Nanobody variants against a DUF4296 domain-containing protein

Target, the DUF4296 domain-containing protein: MKKVIYLCVVFAIFGCSKNPVQQPKVLLDEETMENILFDVAILQSAKANSPEVLQSNNIDTKDFIYKKYKIDSATYHQNNRYYAGDVRKHKHMHKRVLARLEELTKSQTNTITK

Starting nanobody, numbered sequentially along the chain: EVQLVESGGGVVQPGGSLRLSCAASGFELRFSPMYWYRQAAGIERELIASINFVGRKNYADSVKGRFTISRDNSENTMYLQMNSLRAEDTGLYYCVKNIKPSPRIRDEDLVWGQGTLVTVSS

A model of the two together, with the target as the first chain:
Amino acid sequence: MKKVIYLCVVFAIFGCSKNPVQQPKVLLDEETMENILFDVAILQSAKANSPEVLQSNNIDTKDFIYKKYKIDSATYHQNNRYYAGDVRKHKHMHKRVLARLEELTKSQTNTITK
Amino acid sequence: EVQLVESGGGVVQPGGSLRLSCAASGFELRFSPMYWYRQAAGIERELIASINFVGRKNYADSVKGRFTISRDNSENTMYLQMNSLRAEDTGLYYCVKNIKPSPRIRDEDLVWGQGTLVTVSS
């Protein structure tokens, strides 16, 4: 009986990790940050592979993100640094962003072959 | 309160042209991927054209080369220019928005307009 109580107490001690990076003045939630990272990846790919598409649509990559999400450069960079400092959360967000990008690539490839 | 209102449908002879419009409200069209679907009688809805937020366009093989999707971000309006129309293009045409920023299309994530009827008859 004492062993079971002792074991329960030991496993209940720690559930919080602290991000060593200072929290942003305006903290974006995880879903919003993930959507920003996904959009940035799309914009970077377009800039590298099809810059004429961005030009013909009058898209400045940085300005697009700031206007879409109604944030300034400071908010963007502070949140980017903050989420990068949370290793577990950052790894999980990155995995989801890559999965979303892979899904987009499959969709475009299938459309072309048909 | 996202709203999509299609217009420009009508009756046209084979080989003719129509331009459909989709007036969007409740969101900024420039930040959202947008889609055109059509539905012929007795057939499931078909995705025929898309435009993403960077302006990249994709088309179903059945309309490629004949249809052109475009948008006017200052008017918050999307268009579908339909050329060389055929009898099989007859159907109800829908303007569609995905409420998710992802390219994954799921029925529960779509907002539909009311549709505009296109009839191609001799």

All structures and effects described here were predicted computationally, and none was measured.

1. The first variant, P33N in the binder's CDR1, was predicted to leave binding about the same. Neither proline nor asparagine kept up a contact with the target, so there was no direct interaction to gain or lose. The starting design remained the baseline, the best design so far against which each new variant was compared.

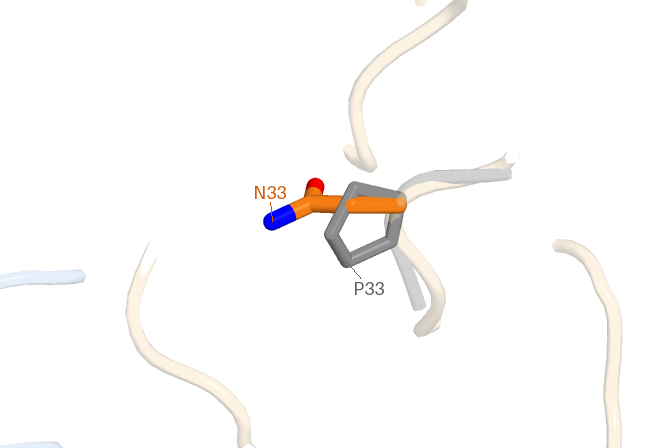
P33N, with the old side chain in gray and the new in orange; target residues, blue in the close-ups, are too distant to appear here. Only one of the repeated predictions is pictured each time, with dashes for its possible hydrogen bonds; some don't hold up in repeat predictions, and the text doesn't count them.

2. F53R, in CDR2, was predicted to destabilize the complex severely. The phenylalanine had rested against target D39, I42, L43 and F64, a mostly hydrophobic patch of helical residues, whereas the arginine variant could not be placed reliably. The likely cause was the cost of burying a charge among nonpolar side chains, even with the acidic D39 nearby.

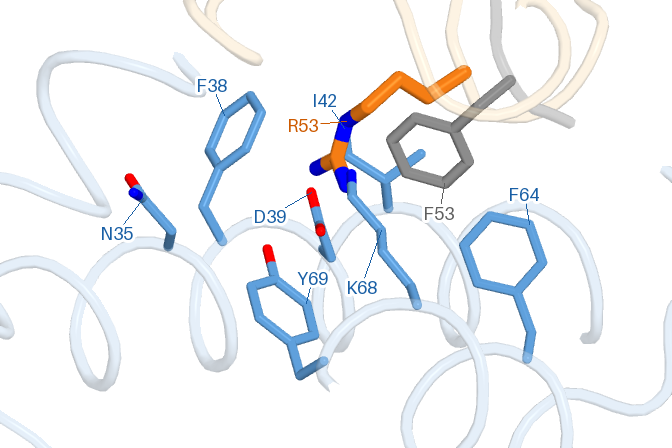
F53R superimposed on the baseline pose, near target F38, D39, I42 and F64.

3. The triple mutation F53Y/G55F/P103A, spanning CDR2 and CDR3, was predicted to diminish binding and was dropped. In the baseline, F53 occupied its hydrophobic patch, G55 grazed target V53 and N57, and P103 lay against target F38 and L104. The variant had no dependable pose, and the loss could not be assigned to any one of the three mutations.

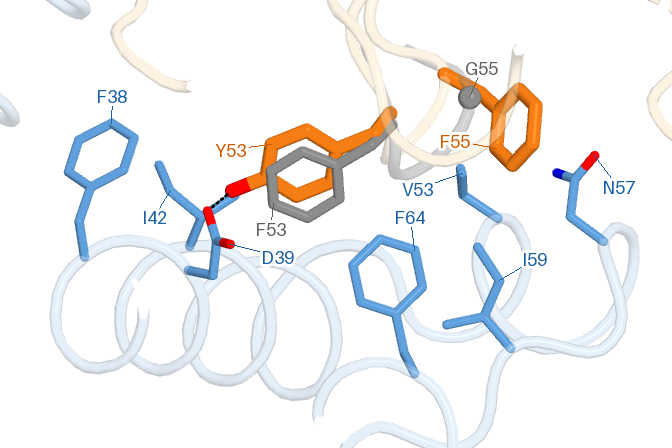
F53Y and G55F, with target residues including D39, I42, V53, N57 and F64.

4. With R30H in CDR1, predicted binding diminished sharply. The arginine had only brushed target F64 and K67, yet the histidine variant found no well-defined position on the target. Histidine is shorter and usually uncharged, but such light contacts did not explain so large an effect.

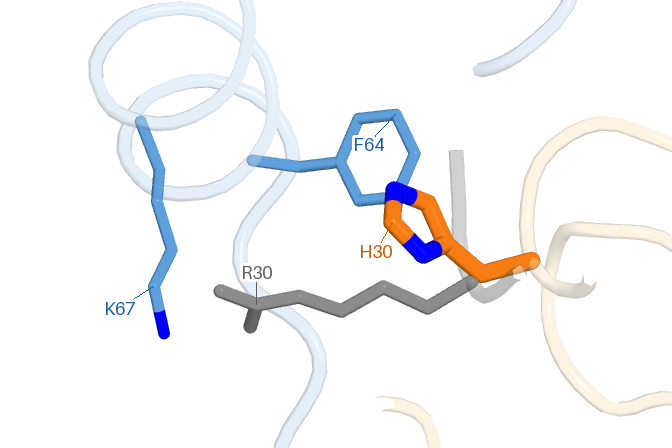
R30H beside target F64 and K67.

5. P101W, in CDR3, was predicted to destabilize the complex greatly. Proline had sat against target N35, and with tryptophan the binder's placement became uncertain. A plausible reading is that the large indole ring could not be accommodated where the compact proline met the target helix.

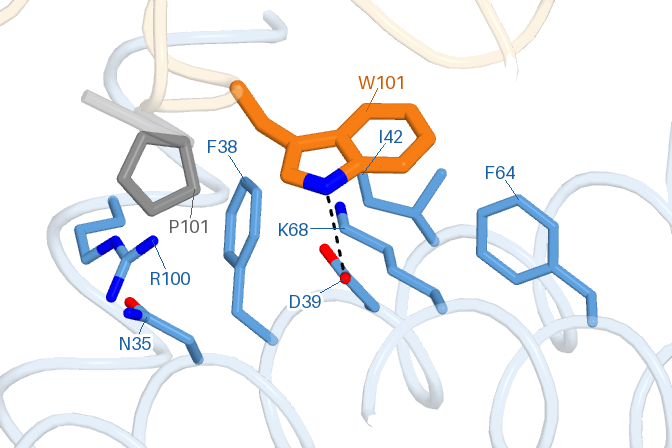
P101W among target residues including N35, F38, D39 and K68.

6. The CDR2 mutation V54Y was predicted to diminish binding markedly. Valine had nestled against target L43 and L54, while its backbone formed a hydrogen bond to target N57. The tyrosine variant gave no trustworthy arrangement, which suggested that the space beside these leucines suited a small aliphatic group better than a long aromatic one.

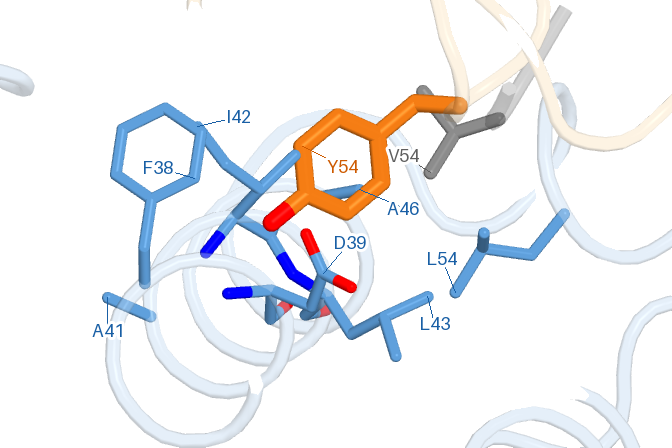
V54Y overlaid on the baseline pose, near target I42, L43, A46 and L54.

7. F31W, in CDR1, strongly destabilized the modelled complex. The phenylalanine had lain against target F64, K67 and K68, with a backbone hydrogen bond to K68; lysines suit such packing because their chains are nonpolar below the charged tip. No reliable pose emerged with tryptophan, so aromatic character alone was apparently insufficient, and ring size or shape probably mattered.

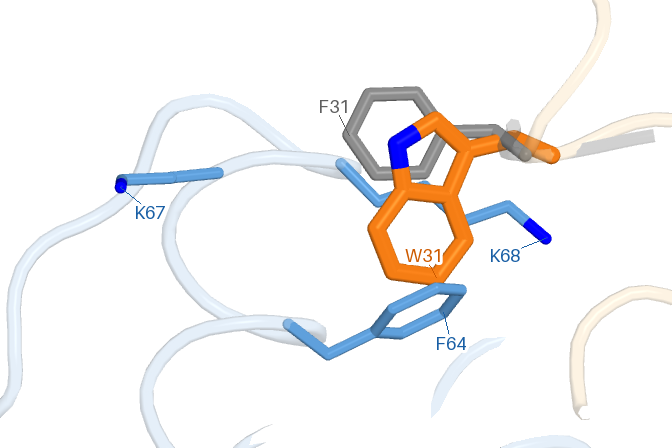
F31W laid onto the baseline pose, with target F64, K67 and K68.

8. V54F was predicted to diminish binding by a wide margin. Valine's contacts with target L43, L54 and N57 gave way to a poorly defined interface. Since phenylalanine lacks tyrosine's hydroxyl and still fared badly, the bulk of the ring was the likelier problem in both variants.

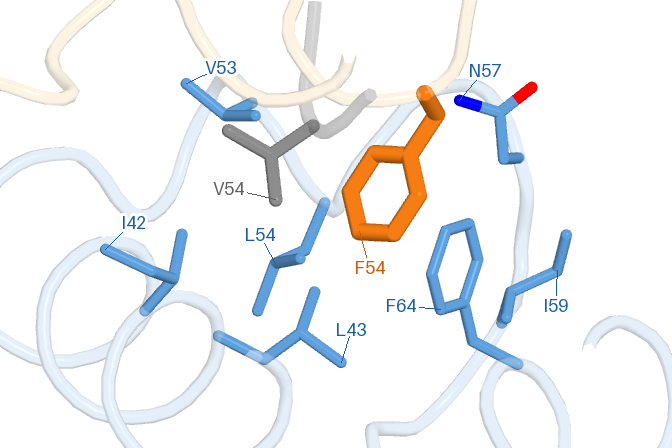
V54F among target residues including I42, L43, L54 and N57.

9. G55N, in CDR2, made no appreciable difference to predicted binding. Like glycine, asparagine only skimmed target V53 and N57. A salt bridge appeared elsewhere, between binder R104 and target E103, without a net benefit. Position 55 evidently had room for a side chain, but the baseline kept its glycine.

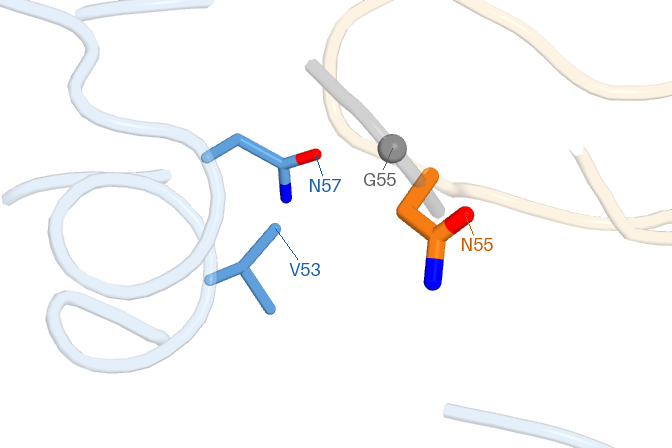
G55N next to target V53 and N57.

10. For P101E, the predicted stability of the complex was essentially unchanged, and the mutation was not retained. Proline's packing against target N35 was replaced by glancing contacts with target D39 and K68. Tolerance of a flexible, charged residue suggested that proline itself was dispensable and that tryptophan had suffered from its bulk.

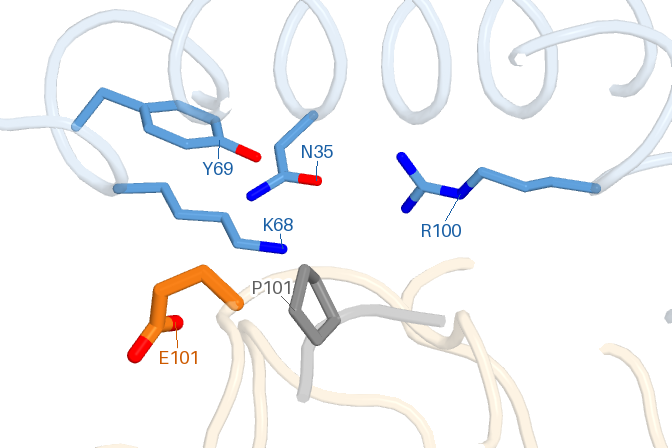
P101E with target N35, K68, Y69 and R100.

11. F31Y was predicted to destabilize the complex substantially. Tyrosine added only a hydroxyl to the ring that had met target F64, K67 and K68, yet the binder could no longer be positioned with confidence. Together with F31W, this pointed to a closely fitted site with little tolerance for extra size or polarity.

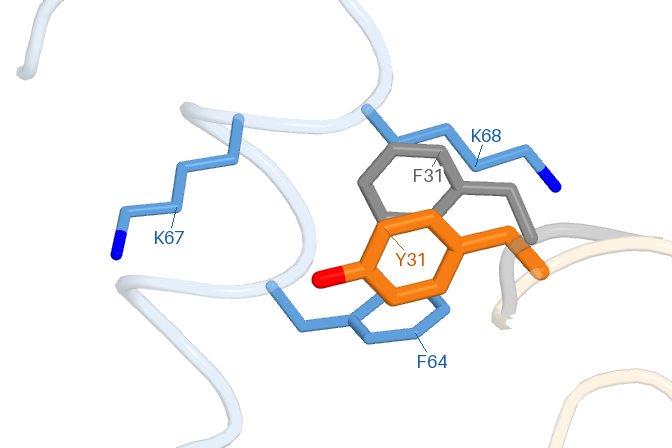
F31Y superimposed on the baseline pose, beside target F64, K67 and K68.

12. Predicted binding was greatly diminished by F53A. A methyl group could hardly replace the ring's contacts with target D39, I42, L43 and F64, and the variant's pose was unresolved. With both alanine and arginine disfavored, this patch appeared to need a large, mostly nonpolar side chain.

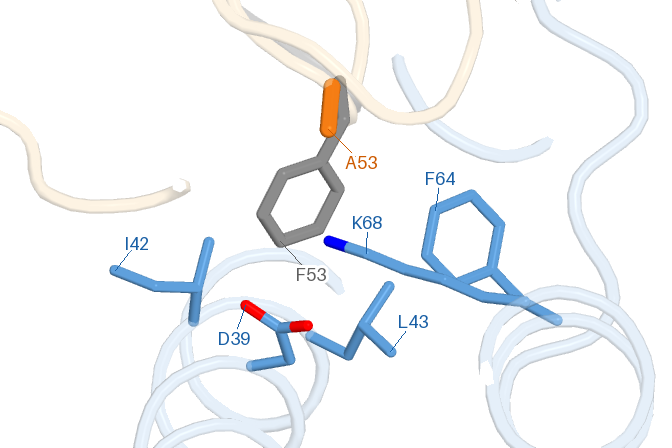
F53A overlaid on the baseline pose, with target D39, I42, L43, F64 and K68.

13. G55S left the modelled complex about as stable as before. Serine formed a hydrogen bond to target N57, which glycine had merely grazed, but the neighboring binder residue V54 lost its packing against target L43 and L54. Gain and loss may have cancelled. The starting design was still the baseline.

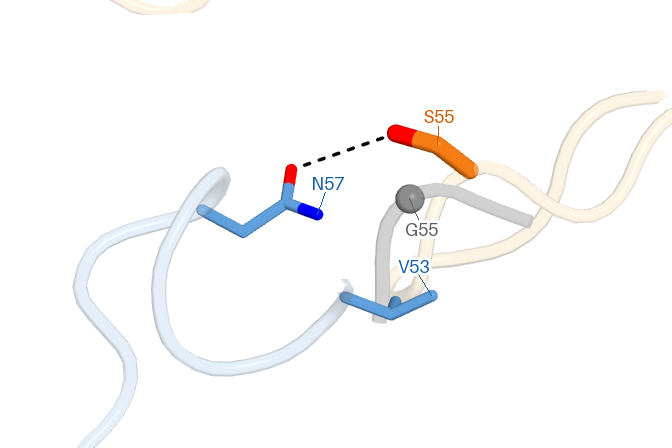
G55S beside target V53 and N57.

14. I105Y, in CDR3, was predicted to boost binding and became the new baseline. Isoleucine had made no lasting contact, whereas tyrosine reached target L104, a suitable nonpolar partner for its ring. The binder also shifted: its L47 met target I112, while V54 lost contact with target L43 and P103 with target L104. The benefit could have come from the ring, the repositioning or both.

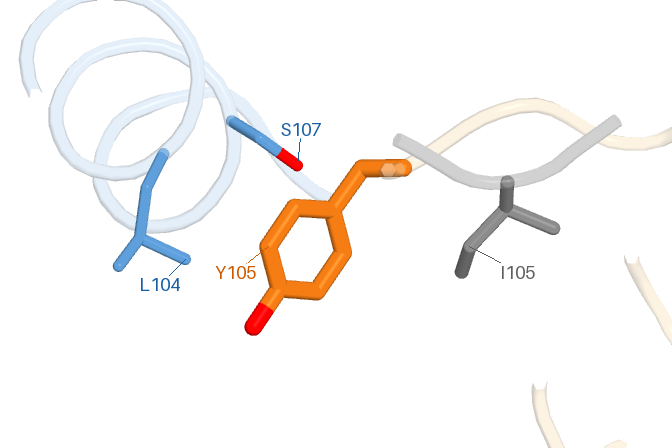
I105Y with target L104 and S107.

15. Added to that baseline, the CDR1 mutation S32Y was predicted to stabilize the complex, and it was carried forward. Serine had no consistent partner, but tyrosine leaned on target K68, plausibly extending the aromatic surface that binder F31 already presented to this lysine. The pose moved again, and binder Y105 came away from target L104.

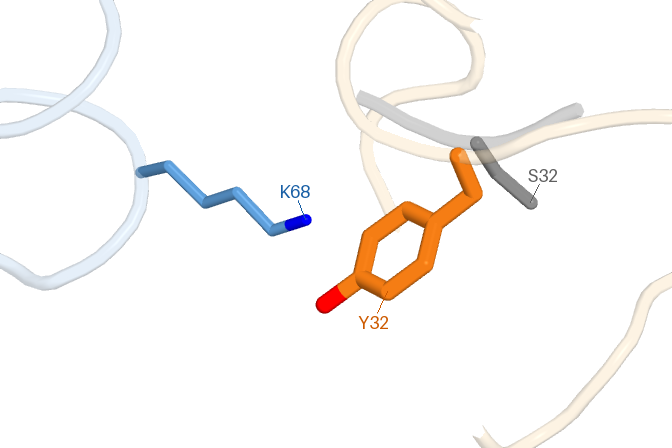
S32Y next to target K68.

16. V54N was predicted to diminish binding drastically. In the current baseline, valine touched target L43, A46 and L54 and kept its backbone hydrogen bond to target N57; the asparagine variant had no credible pose. Asparagine is close to valine in size but polar, so this site seemed to require hydrophobicity as well as compactness.

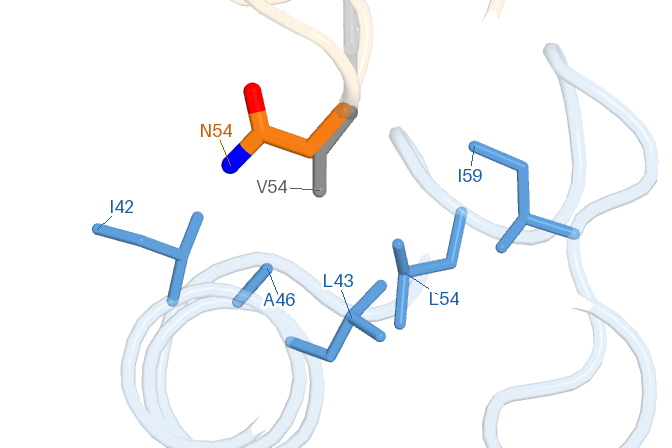
V54N laid onto the baseline pose, with target I42, L43, A46, L54 and I59.

17. P103W, in CDR3, had little effect on predicted binding and was not adopted. Proline had by now been resting on target E103, and tryptophan settled against target R100 as the binder shifted. This part of the loop apparently accepted a large ring, but exchanging one contact for another brought no advantage.

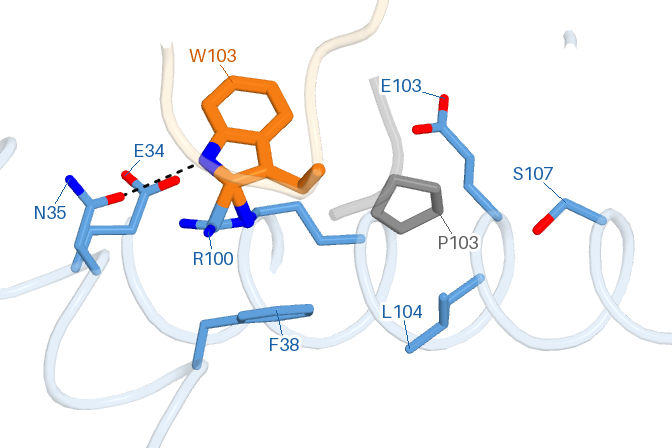
P103W among target residues including F38, R100, E103 and L104.

18. P33N, now made on the S32Y/I105Y baseline, was predicted to boost binding and was kept. Position 33 still had no persistent target contact, but the pose changed. Binder P101 gained packing and a backbone hydrogen bond with target K68, and binder S102 met target N35, while Y32 left target K68 and V54 left target A46. The effect was presumably indirect, perhaps through release of proline's backbone constraint beside the new tyrosine. The same mutation had been neutral in the starting design, so its value depended on the surrounding sequence.

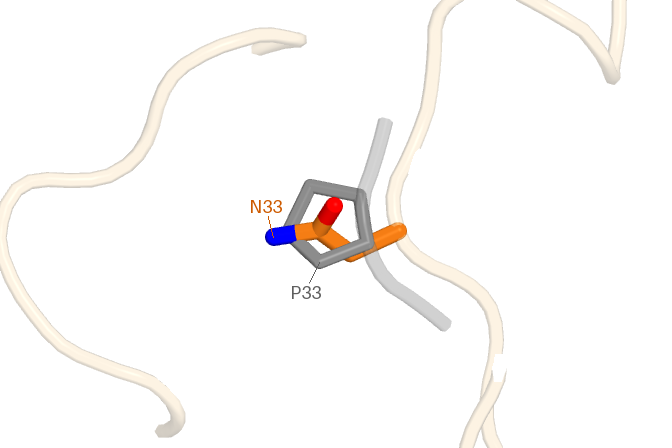
P33N, with no target residue near enough to be drawn.

19. F53Y/G55F/S102T, across CDR2 and CDR3, was predicted to stabilize the complex and became the baseline. Y53 preserved the ring's packing against target I42, L43 and F64 and added a hydrogen bond to target D39. F55 lay against target V53, N57 and the loop residue I59, where glycine had offered almost nothing. Like serine, T102 touched target N35 and hydrogen-bonded to D39, but it also packed against target F38 and exchanged hydrogen bonds to target R100 for ones to K68 and Y69. Elsewhere, binder V54 gained target I42 and A46, and binder N58 gained target Q108. The hydrogen bonds from binder R71 to target N57 and from the P101 backbone to target K68 disappeared, as did the packing of binder R104 against target R100. No single mutation could be credited: F53Y/G55F had also been part of variant 3, but with a different partner mutation and baseline.

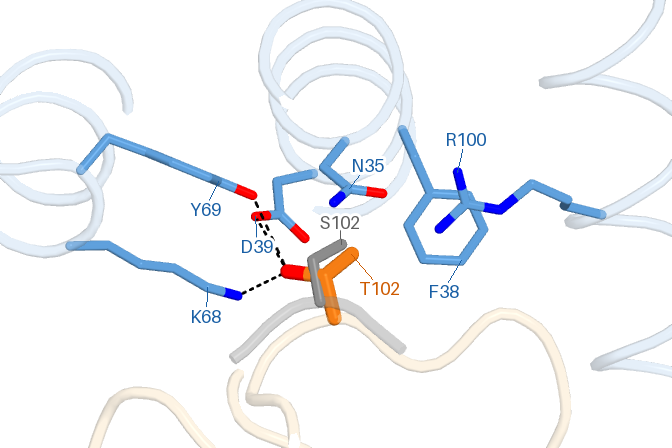
S102T with target N35, F38, D39, K68, Y69 and R100.

The best design overall carried S32Y/P33N/F53Y/G55F/S102T/I105Y. These mutations together were predicted to boost binding greatly over the start, and the interface was modelled with confidence.

Final nanobody: EVQLVESGGGVVQPGGSLRLSCAASGFELRFYNMYWYRQAAGIERELIASINYVFRKNYADSVKGRFTISRDNSENTMYLQMNSLRAEDTGLYYCVKNIKPTPRYRDEDLVWGQGTLVTVSS

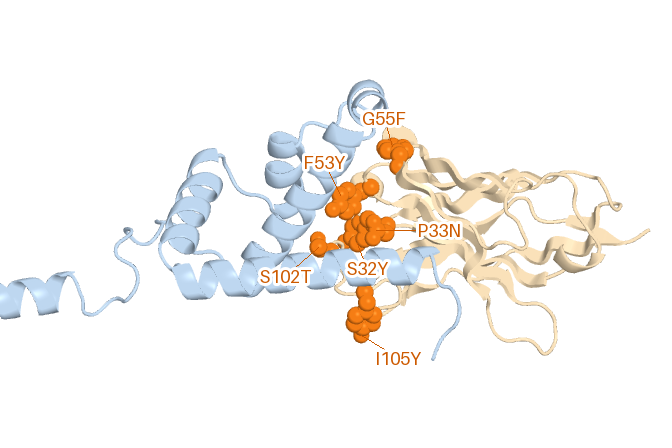
The whole final complex, with the target in pale blue, the binder in pale orange and the side chains that differ from the start as orange spheres.

The predictions favored a binder that covered the target's helices with closely fitted hydrophobic side chains at three positions. Position 31 needed phenylalanine against target F64, K67 and K68. Position 53 needed an aromatic ring over target I42, L43 and F64, with tyrosine also reaching D39 in the final combination. Position 54 needed the compact, nonpolar valine beside target L43 and L54.

Around this core, the favored design placed F55 on target V53, N57 and I59, and the small, hydroxyl-bearing T102 among target D39, K68 and Y69, with binder P101 also against K68. Polar contacts completed the interface: binder K100 and R104 formed salt bridges with target E31 and E34, respectively, although R104 sat near the like-charged target R100. Binder N58 hydrogen-bonded to target Q108, and binder R106 to the backbone of target S107. Y32, N33 and Y105 were also favored, possibly because they adjusted the pose, since none was among the main final contacts.

The predictions disfavored a larger or more polar ring at binder position 31, arginine or alanine at 53, aromatic residues or asparagine at 54, tryptophan at 101 and, for reasons the contacts left unclear, histidine in place of R30.